The target is nitrogen regulatory protein P-II from unclassified Bacteroidota, with unprefixed residue names and this sequence: MKLITLLAIEIYKEDIINILKKAGVMTFSYSKITGYRDNTIEALNSNWFGTEMNESESVFFLAFVQESMVDKVFELTNSFNDAQSSTSHIHIASISVEKTN

The starting antibody Fv, its heavy (H:) and light (L:) chains each numbered sequentially: VH: QVQLVQSGAEVKKPGASVKVSCKASGYDIEKHNMHWVRQAPGQGLEWMGTIIPILDLTNYAQKFQGRVSMTRDTSTSTVYMELSSLRYEDTAVYYCARLRRHYYYDSPGYSRGALDYWGQGTLVTVSS VL: QSVLTQPASVSGSPGQSITISCTGTSSDVGRGYYVSWYQQHPGKAPKLMIYEDSKRASGVSSRFSGSKSGNTASLTISGLQAEDEADYYCFSGARGRVFVFGGGTKLTVL

Predicted structure:
């Protein structure tokens, strides 16, 4: 069992939903969040938000998935990110679950 | 040994359509996005659009919206660009170009806008 | 669609350095967008030279370098050689999930 997280600016919400469905992940949760980025040179080079603003409307997704699904979600997400014209991208992580019900 | 081989030159009349093929070899076309770029005689490069084969998603330049369609056939490793309602100013060499893909791991490394392999080009001439 | 502004032509002598500019707006070339550079010899498809503003493509001479400041990207060719005579294009993402080329620069080696 893995926990997948996806974080992006809110305009990518529907794209993330489509990615998860195409990967066969039919159950997931998401929430609107505020993204923060310091305007120092180091923070601006991180590519997290792709904007000049300190705060952005963002979205956070959570899904518990079987390990066999992880590679597909990553492949779809990376292919989507590669096509984007800006440096803003969907940040994806897979987390090993030590204990779950 | 990545290769992009395009279909041959075509002569079309105004108002017709043209469909250019781009056959990929040496890689899985679902692993890389594909761009289409054209170049009118004596002119610069013009971006037309992108297809994301694994998602079957397209993004087109506004100029071509409504006249262009990009599709793929994964069974033949081929991407297509169709341009309809042809005009004399559509006379150009049409290129397919593969988006460079970065190997993904814990650090950022997205390959955006880097077109690493290009087809040989397809001349489409629109004349009466 | 807008076209990124490049000089129509630049020239230099063998061994000199030249710089080709590519000027856009904050809706492209500026922060949040990567620039790549392409070389095109007559009758040939373009060849990728620089990507992600400043990274050289595989097999590209270290004489080629890229940089970006504000809304202007620059391609610099040092130690100019006859084979560098070609057309050069910048390419950038732009707002609205689209991409745009520069108008192109003809480099002449005198």

All structures and outcomes here come from computed predictions, not from measurements.

## Mutant 1: H:I29F + H:H102S

The H:I29F + H:H102S variant is predicted to bind the target better than the starting design. Neither original residue makes steady contact, nor does H:F29, but H:S102 in CDR-H3 hydrogen-bonds to D82 through both backbone and side chain. L:R97 also gains a hydrogen bond to the I11 backbone. A small hydroxyl plausibly suits the carboxylate, though the credit cannot be split. Both substitutions enter the incumbent.

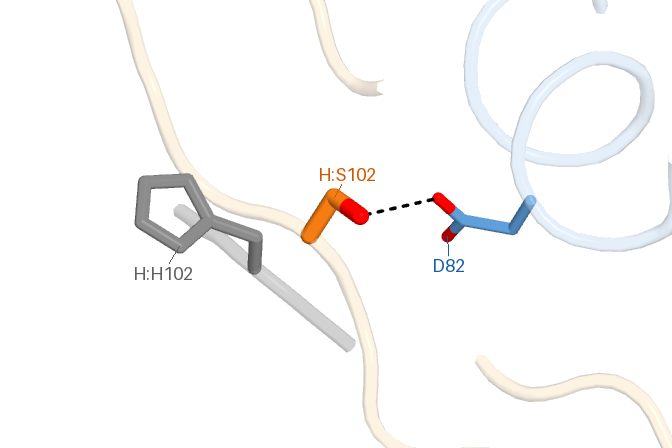
H:H102S beside D82, with the old side chain gray, the new one orange and target residues blue. These views use one predicted model apiece and draw its polar contacts as dashes; the text follows the consensus of the predictions, so the two can differ.

## Mutant 2: L:G93L

Upon L:G93L, the complex is expected to form far less readily. The CDR-L3 glycine only grazes S85, and leucine leaves the binder without a reliable pose. A long, branched side chain may not fit here.

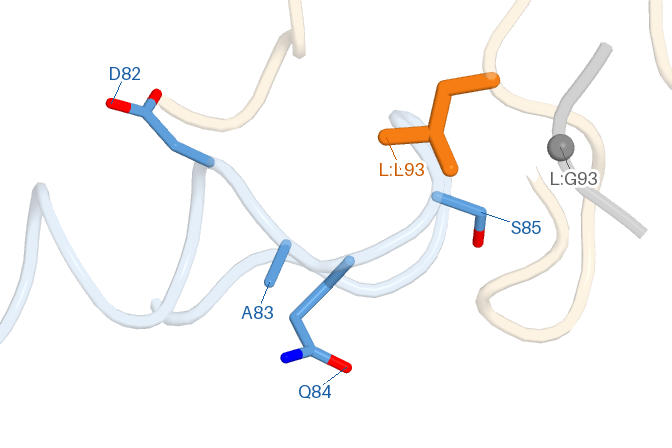
L:G93L with D82, A83, Q84 and S85.

## Mutant 3: H:Y110Q + L:G32D

When it comes to H:Y110Q + L:G32D, predicted binding gets worse. H:Q110 trades aromatic packing on H89 for a hydrogen bond from its own backbone. L:D32 in CDR-L1 keeps glycine's backbone pairing with T87 and adds another backbone hydrogen bond there. These contacts do not explain the decline.

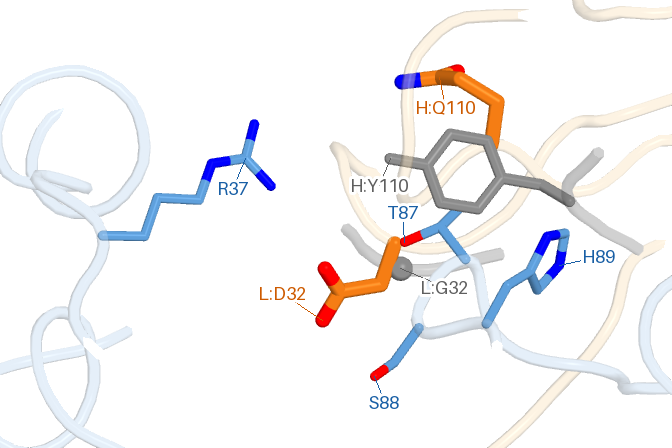
H:Y110Q + L:G32D with R37, T87, S88 and H89.

## Mutant 4: H:R112Y + L:G93N

The H:R112Y + L:G93N variant is thought to be far less able to bind. The original residues only brush D82 and S85, respectively, yet the mutant has no dependable pose. Crowding at L:93 would echo the leucine result, but the CDR-H3 tyrosine could equally be responsible.

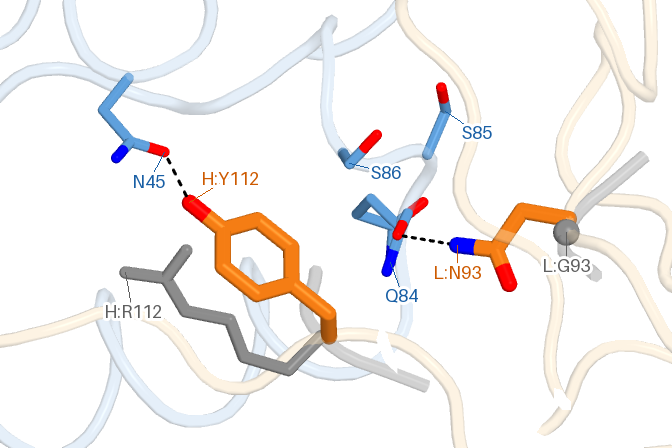
H:R112Y + L:G93N with N45, Q84, S85 and S86.

## Mutant 5: L:Y33D

Upon L:Y33D, the modelled complex forms less readily. The CDR-L1 tyrosine lies against S85 and S86, whereas with aspartate the binder cannot be placed with confidence. A short acid probably cannot replace the ring's broad surface against this uncharged stretch of loop.

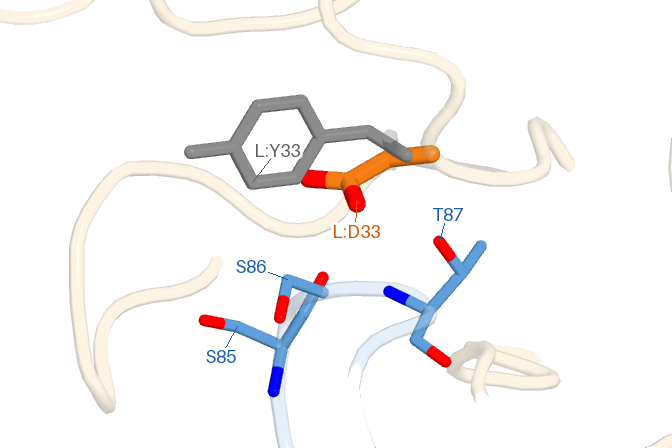
L:Y33D laid onto the earlier design's pose, with S85, S86 and T87.

## Mutant 6: L:G93P

With L:G93P, predicted binding gets far better. Proline packs against S85, which glycine only skims, and the pose shifts. H:Y104 now rests on W48 and N81 and hydrogen-bonds to the N81 backbone, while H:I52 and H:L57 lose their packing on F80, and H:L99 its packing on D82. Proline's compact ring may fit where leucine does not, while also stiffening CDR-L3. This mutant becomes the incumbent.

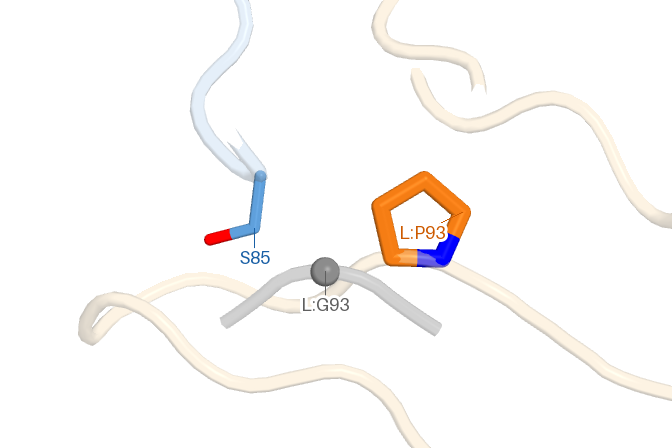
L:G93P beside S85.

## Mutant 7: H:S111G

The H:S111G variant is expected to be far less able to bind. The CDR-H3 serine hydrogen-bonds to the backbone of Q84, S85 and S86, and no convincing pose emerges without it. Its hydroxyl probably anchors this target loop, and glycine may also loosen CDR-H3.

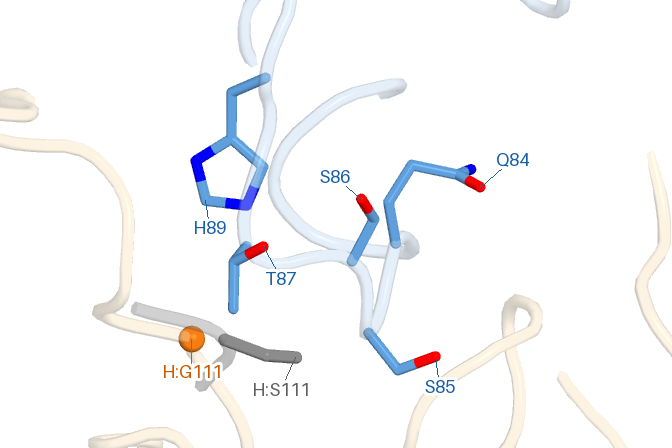
H:S111G with Q84, S85, S86, T87 and H89.

## Mutant 8: L:R31E + L:G96I

Upon L:R31E + L:G96I, the complex is predicted to form less readily. Glutamate gives up the CDR-L1 arginine's hydrogen bond to N45, and isoleucine only grazes S85 from a CDR-L3 position that had no steady contact. H:Y104 also loses its hydrogen bonds to D82, and H:K31 its packing on E75. These losses may outweigh the marginal new contact, though neither substitution is isolated.

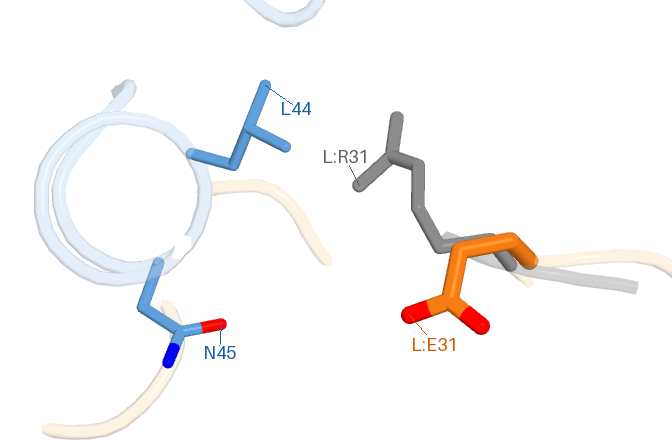
L:R31E with L44 and N45.

## Mutant 9: H:Y110Q

For H:Y110Q alone, predicted binding stays about where it was, and the incumbent stands. Tyrosine now only brushes N45, T87 and H89, and glutamine similarly skims N45 and H89, so the ring seems dispensable. This casts suspicion on L:G32D in mutant 3, although the pose has since changed.

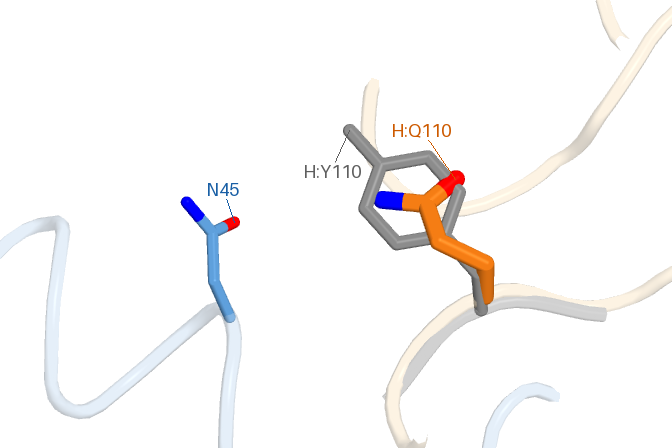
H:Y110Q beside N45.

## Mutant 10: L:G30L + L:Y33E

The L:G30L + L:Y33E variant is thought to bind far less well. Neither residue at L:30 makes steady contact. L:E33 exchanges tyrosine's packing on T87 for packing on S85 and S86 and hydrogen bonds to S86. The pose shifts, restoring H:L57 on F80 and H:L99 on D82, but breaking the H:R101 salt bridge with E75 and lifting H:Y104 off W48. The local gains apparently cost more elsewhere.

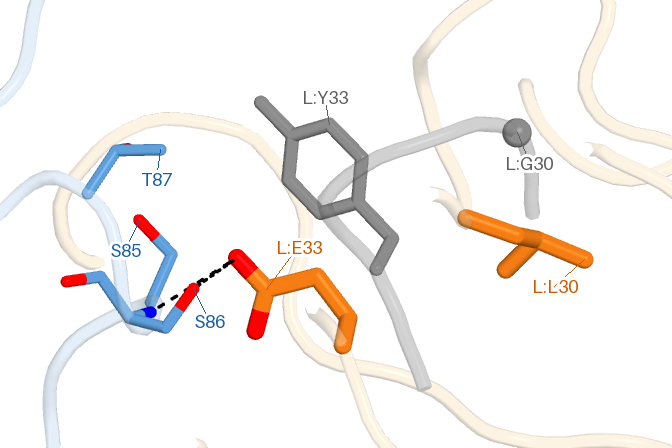
L:G30L + L:Y33E with S85, S86 and T87.

## Mutant 11: H:S102H + H:S111G

Upon H:S102H + H:S111G, the modelled complex forms far less readily, and its pose is uncertain. H:S102 only grazes D82 in the incumbent, whereas H:S111 holds the Q84–S86 backbone. Since H:S111G alone gives a similar result, this says little about restoring the histidine.

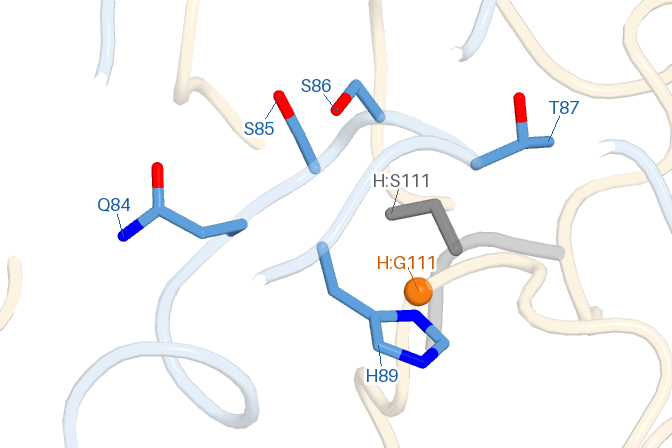
H:S111G with Q84, S85, S86, T87 and H89.

## Mutant 12: H:G109V + L:R31I

When it comes to H:G109V + L:R31I, predicted binding gets far worse. The CDR-H3 glycine's backbone pairing with N45 gives way to valine packing on H89, and isoleucine lies against N45 without arginine's hydrogen bond. H:Y104 loses W48 and its bonds to the N81 and D82 backbone, while H:I52 regains F80. N45 may need polar partners, or CDR-H3 may need glycine's conformational freedom.

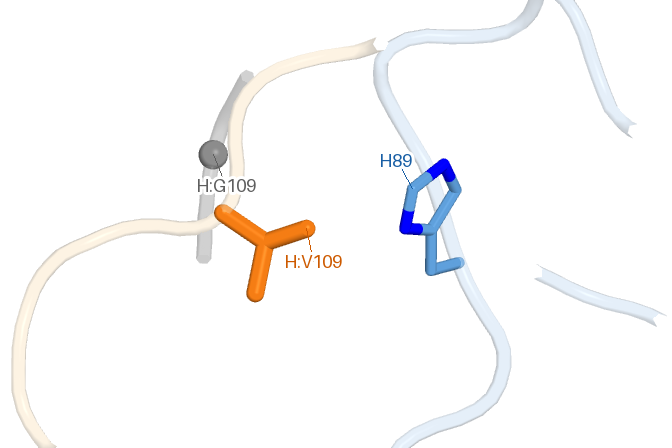
H:G109V beside H89, with the old binder laid onto the new pose.

## Mutant 13: H:P108A

The H:P108A variant is predicted to be far less able to bind. This CDR-H3 proline packs on S46 and W48 while its backbone hydrogen-bonds to H89; alanine yields no trustworthy pose. The ring probably both shapes the loop and supplies a nonpolar face for the tryptophan.

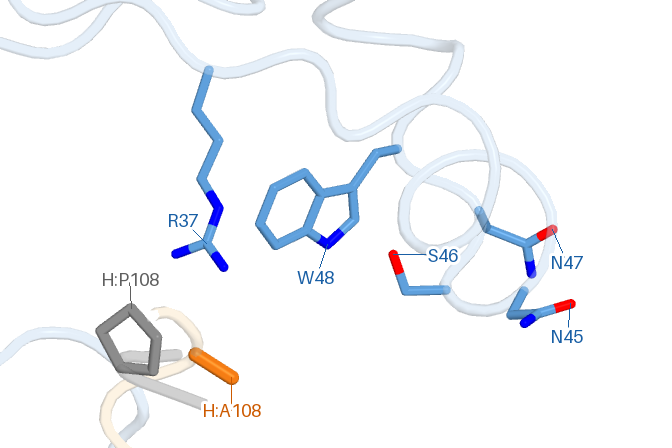
H:P108A with R37, N45, S46, N47 and W48.

## Mutant 14: L:Y33E

Upon L:Y33E alone, the complex is expected to form far less readily. Glutamate again abandons tyrosine's packing on T87 to lie against S85 and S86 and hydrogen-bond to S86. The shifted pose loses the H:R101–E75 salt bridge, H:Y104 on W48 and H:P108 on S46. This substitution is thus enough for a decline like that of mutant 10, and both acids tried here fall short of tyrosine.

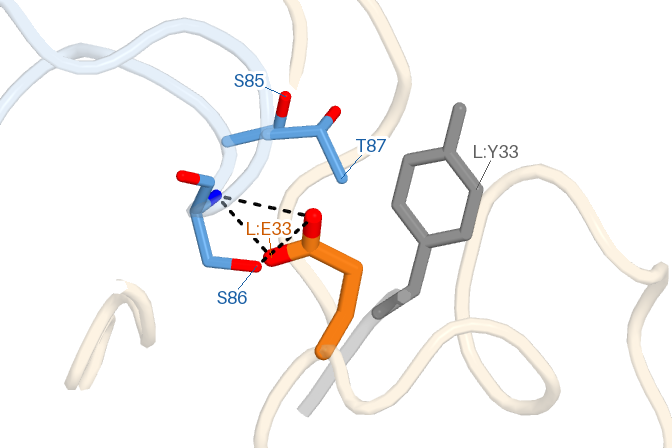
L:Y33E with S85, S86 and T87.

## Mutant 15: H:P108I + H:R112K

With H:P108I + H:R112K, predicted binding gets far worse. Isoleucine loses proline's contacts with S46, W48 and H89 and merely skims R37 and T87, while lysine brushes D82 and Q84 just as arginine does. The pose shifts, pulling H:Y104 off W48 and N81 and bringing L:R31 near the like-charged R37. Given the alanine result, proline's loss is the likelier cause, and hydrophobic bulk seems no replacement.

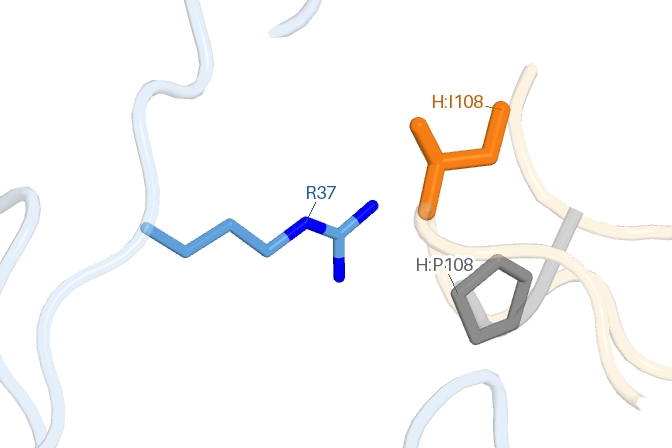
H:P108I beside R37, with the old binder laid onto the new pose.

## Mutant 16: H:Y104D + H:S111G

The H:Y104D + H:S111G variant is thought to bind far less well, and it finds no reliable pose. It removes the serine anchor along with a CDR-H3 tyrosine that packs on W48, N81, D82 and H89 and hydrogen-bonds to N81 and D82. Aspartate might repel D82, but H:S111G is damaging enough alone to mask any such effect.

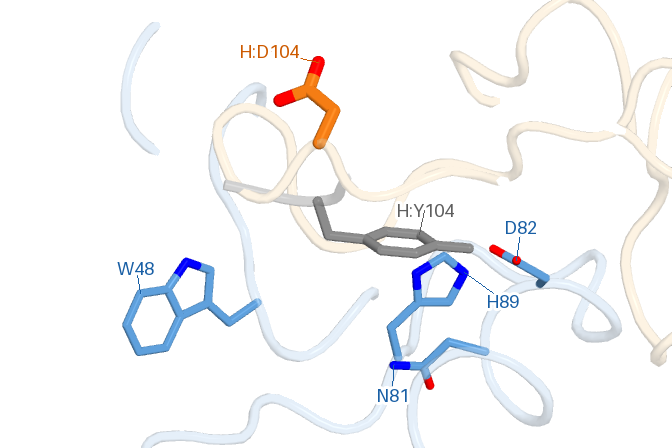
H:Y104D with W48, N81, D82 and H89.

## Mutant 17: H:G113P

Upon H:G113P, the modelled complex forms far less readily. Neither residue makes steady target contact, yet H:Y104 loses its packing on W48 and D82 and its bond to the N81 backbone, while H:L99 returns to D82. Proline probably imposes a backbone shape that displaces the rest of CDR-H3.

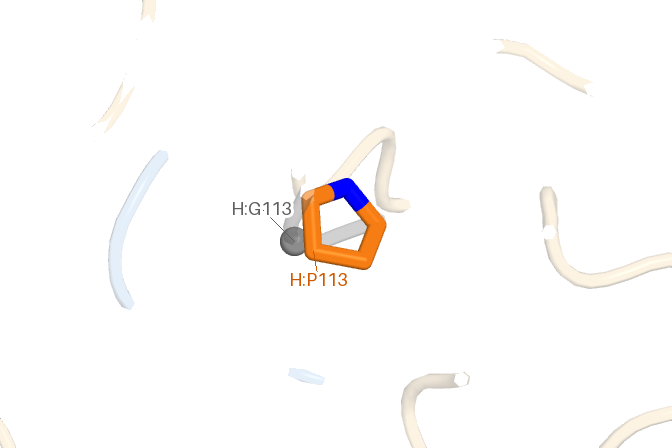
H:G113P, with no target residue close enough to be drawn.

## What the target wants

The best design overall is mutant 6, which carries H:I29F + H:H102S + L:G93P. It is predicted to bind far better than the start, with moderate confidence in its interface.

Its sequence: VH: QVQLVQSGAEVKKPGASVKVSCKASGYDFEKHNMHWVRQAPGQGLEWMGTIIPILDLTNYAQKFQGRVSMTRDTSTSTVYMELSSLRYEDTAVYYCARLRRSYYYDSPGYSRGALDYWGQGTLVTVSS VL: QSVLTQPASVSGSPGQSITISCTGTSSDVGRGYYVSWYQQHPGKAPKLMIYEDSKRASGVSSRFSGSKSGNTASLTISGLQAEDEADYYCFSPARGRVFVFGGGTKLTVL

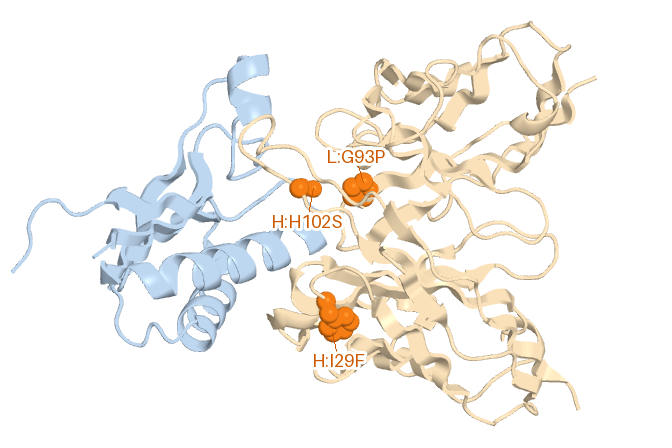
The whole final complex, with the target pale blue, the binder pale orange and side chains that differ from the start as orange spheres.

The predictions favor a binder that grips the Q84–H89 loop from both chains. That means a small hydroxyl at H:111 for the loop's backbone, tyrosine at L:33 against T87, and a compact proline at L:93 against S85, which also takes hydrogen bonds from the CDR-L3 backbone. They also favor proline at H:108 against S46 and W48, and glycine at H:113 to preserve the shape of CDR-H3.

Other preferences rest on contacts or paired substitutions and are less certain. H:Y104 supplies an aromatic ring and hydrogen bonds across W48, N81 and D82, while H:G109 and L:R31 offer polar partners to N45. H:R101 and L:R95 provide positive charges for E75 and E52, and the aliphatic H:I52, H:I54 and H:L55 cover the helix around L76, S79 and F80. H:110 tolerates glutamine.

The predictions disfavor acids at L:33, leucine at L:93, glycine at H:111, proline at H:113 and replacing H:P108. Above all, they disfavor gaining local contacts at the expense of the overall pose, since pulling H:Y104 off W48 repeatedly accompanies far weaker predicted binding.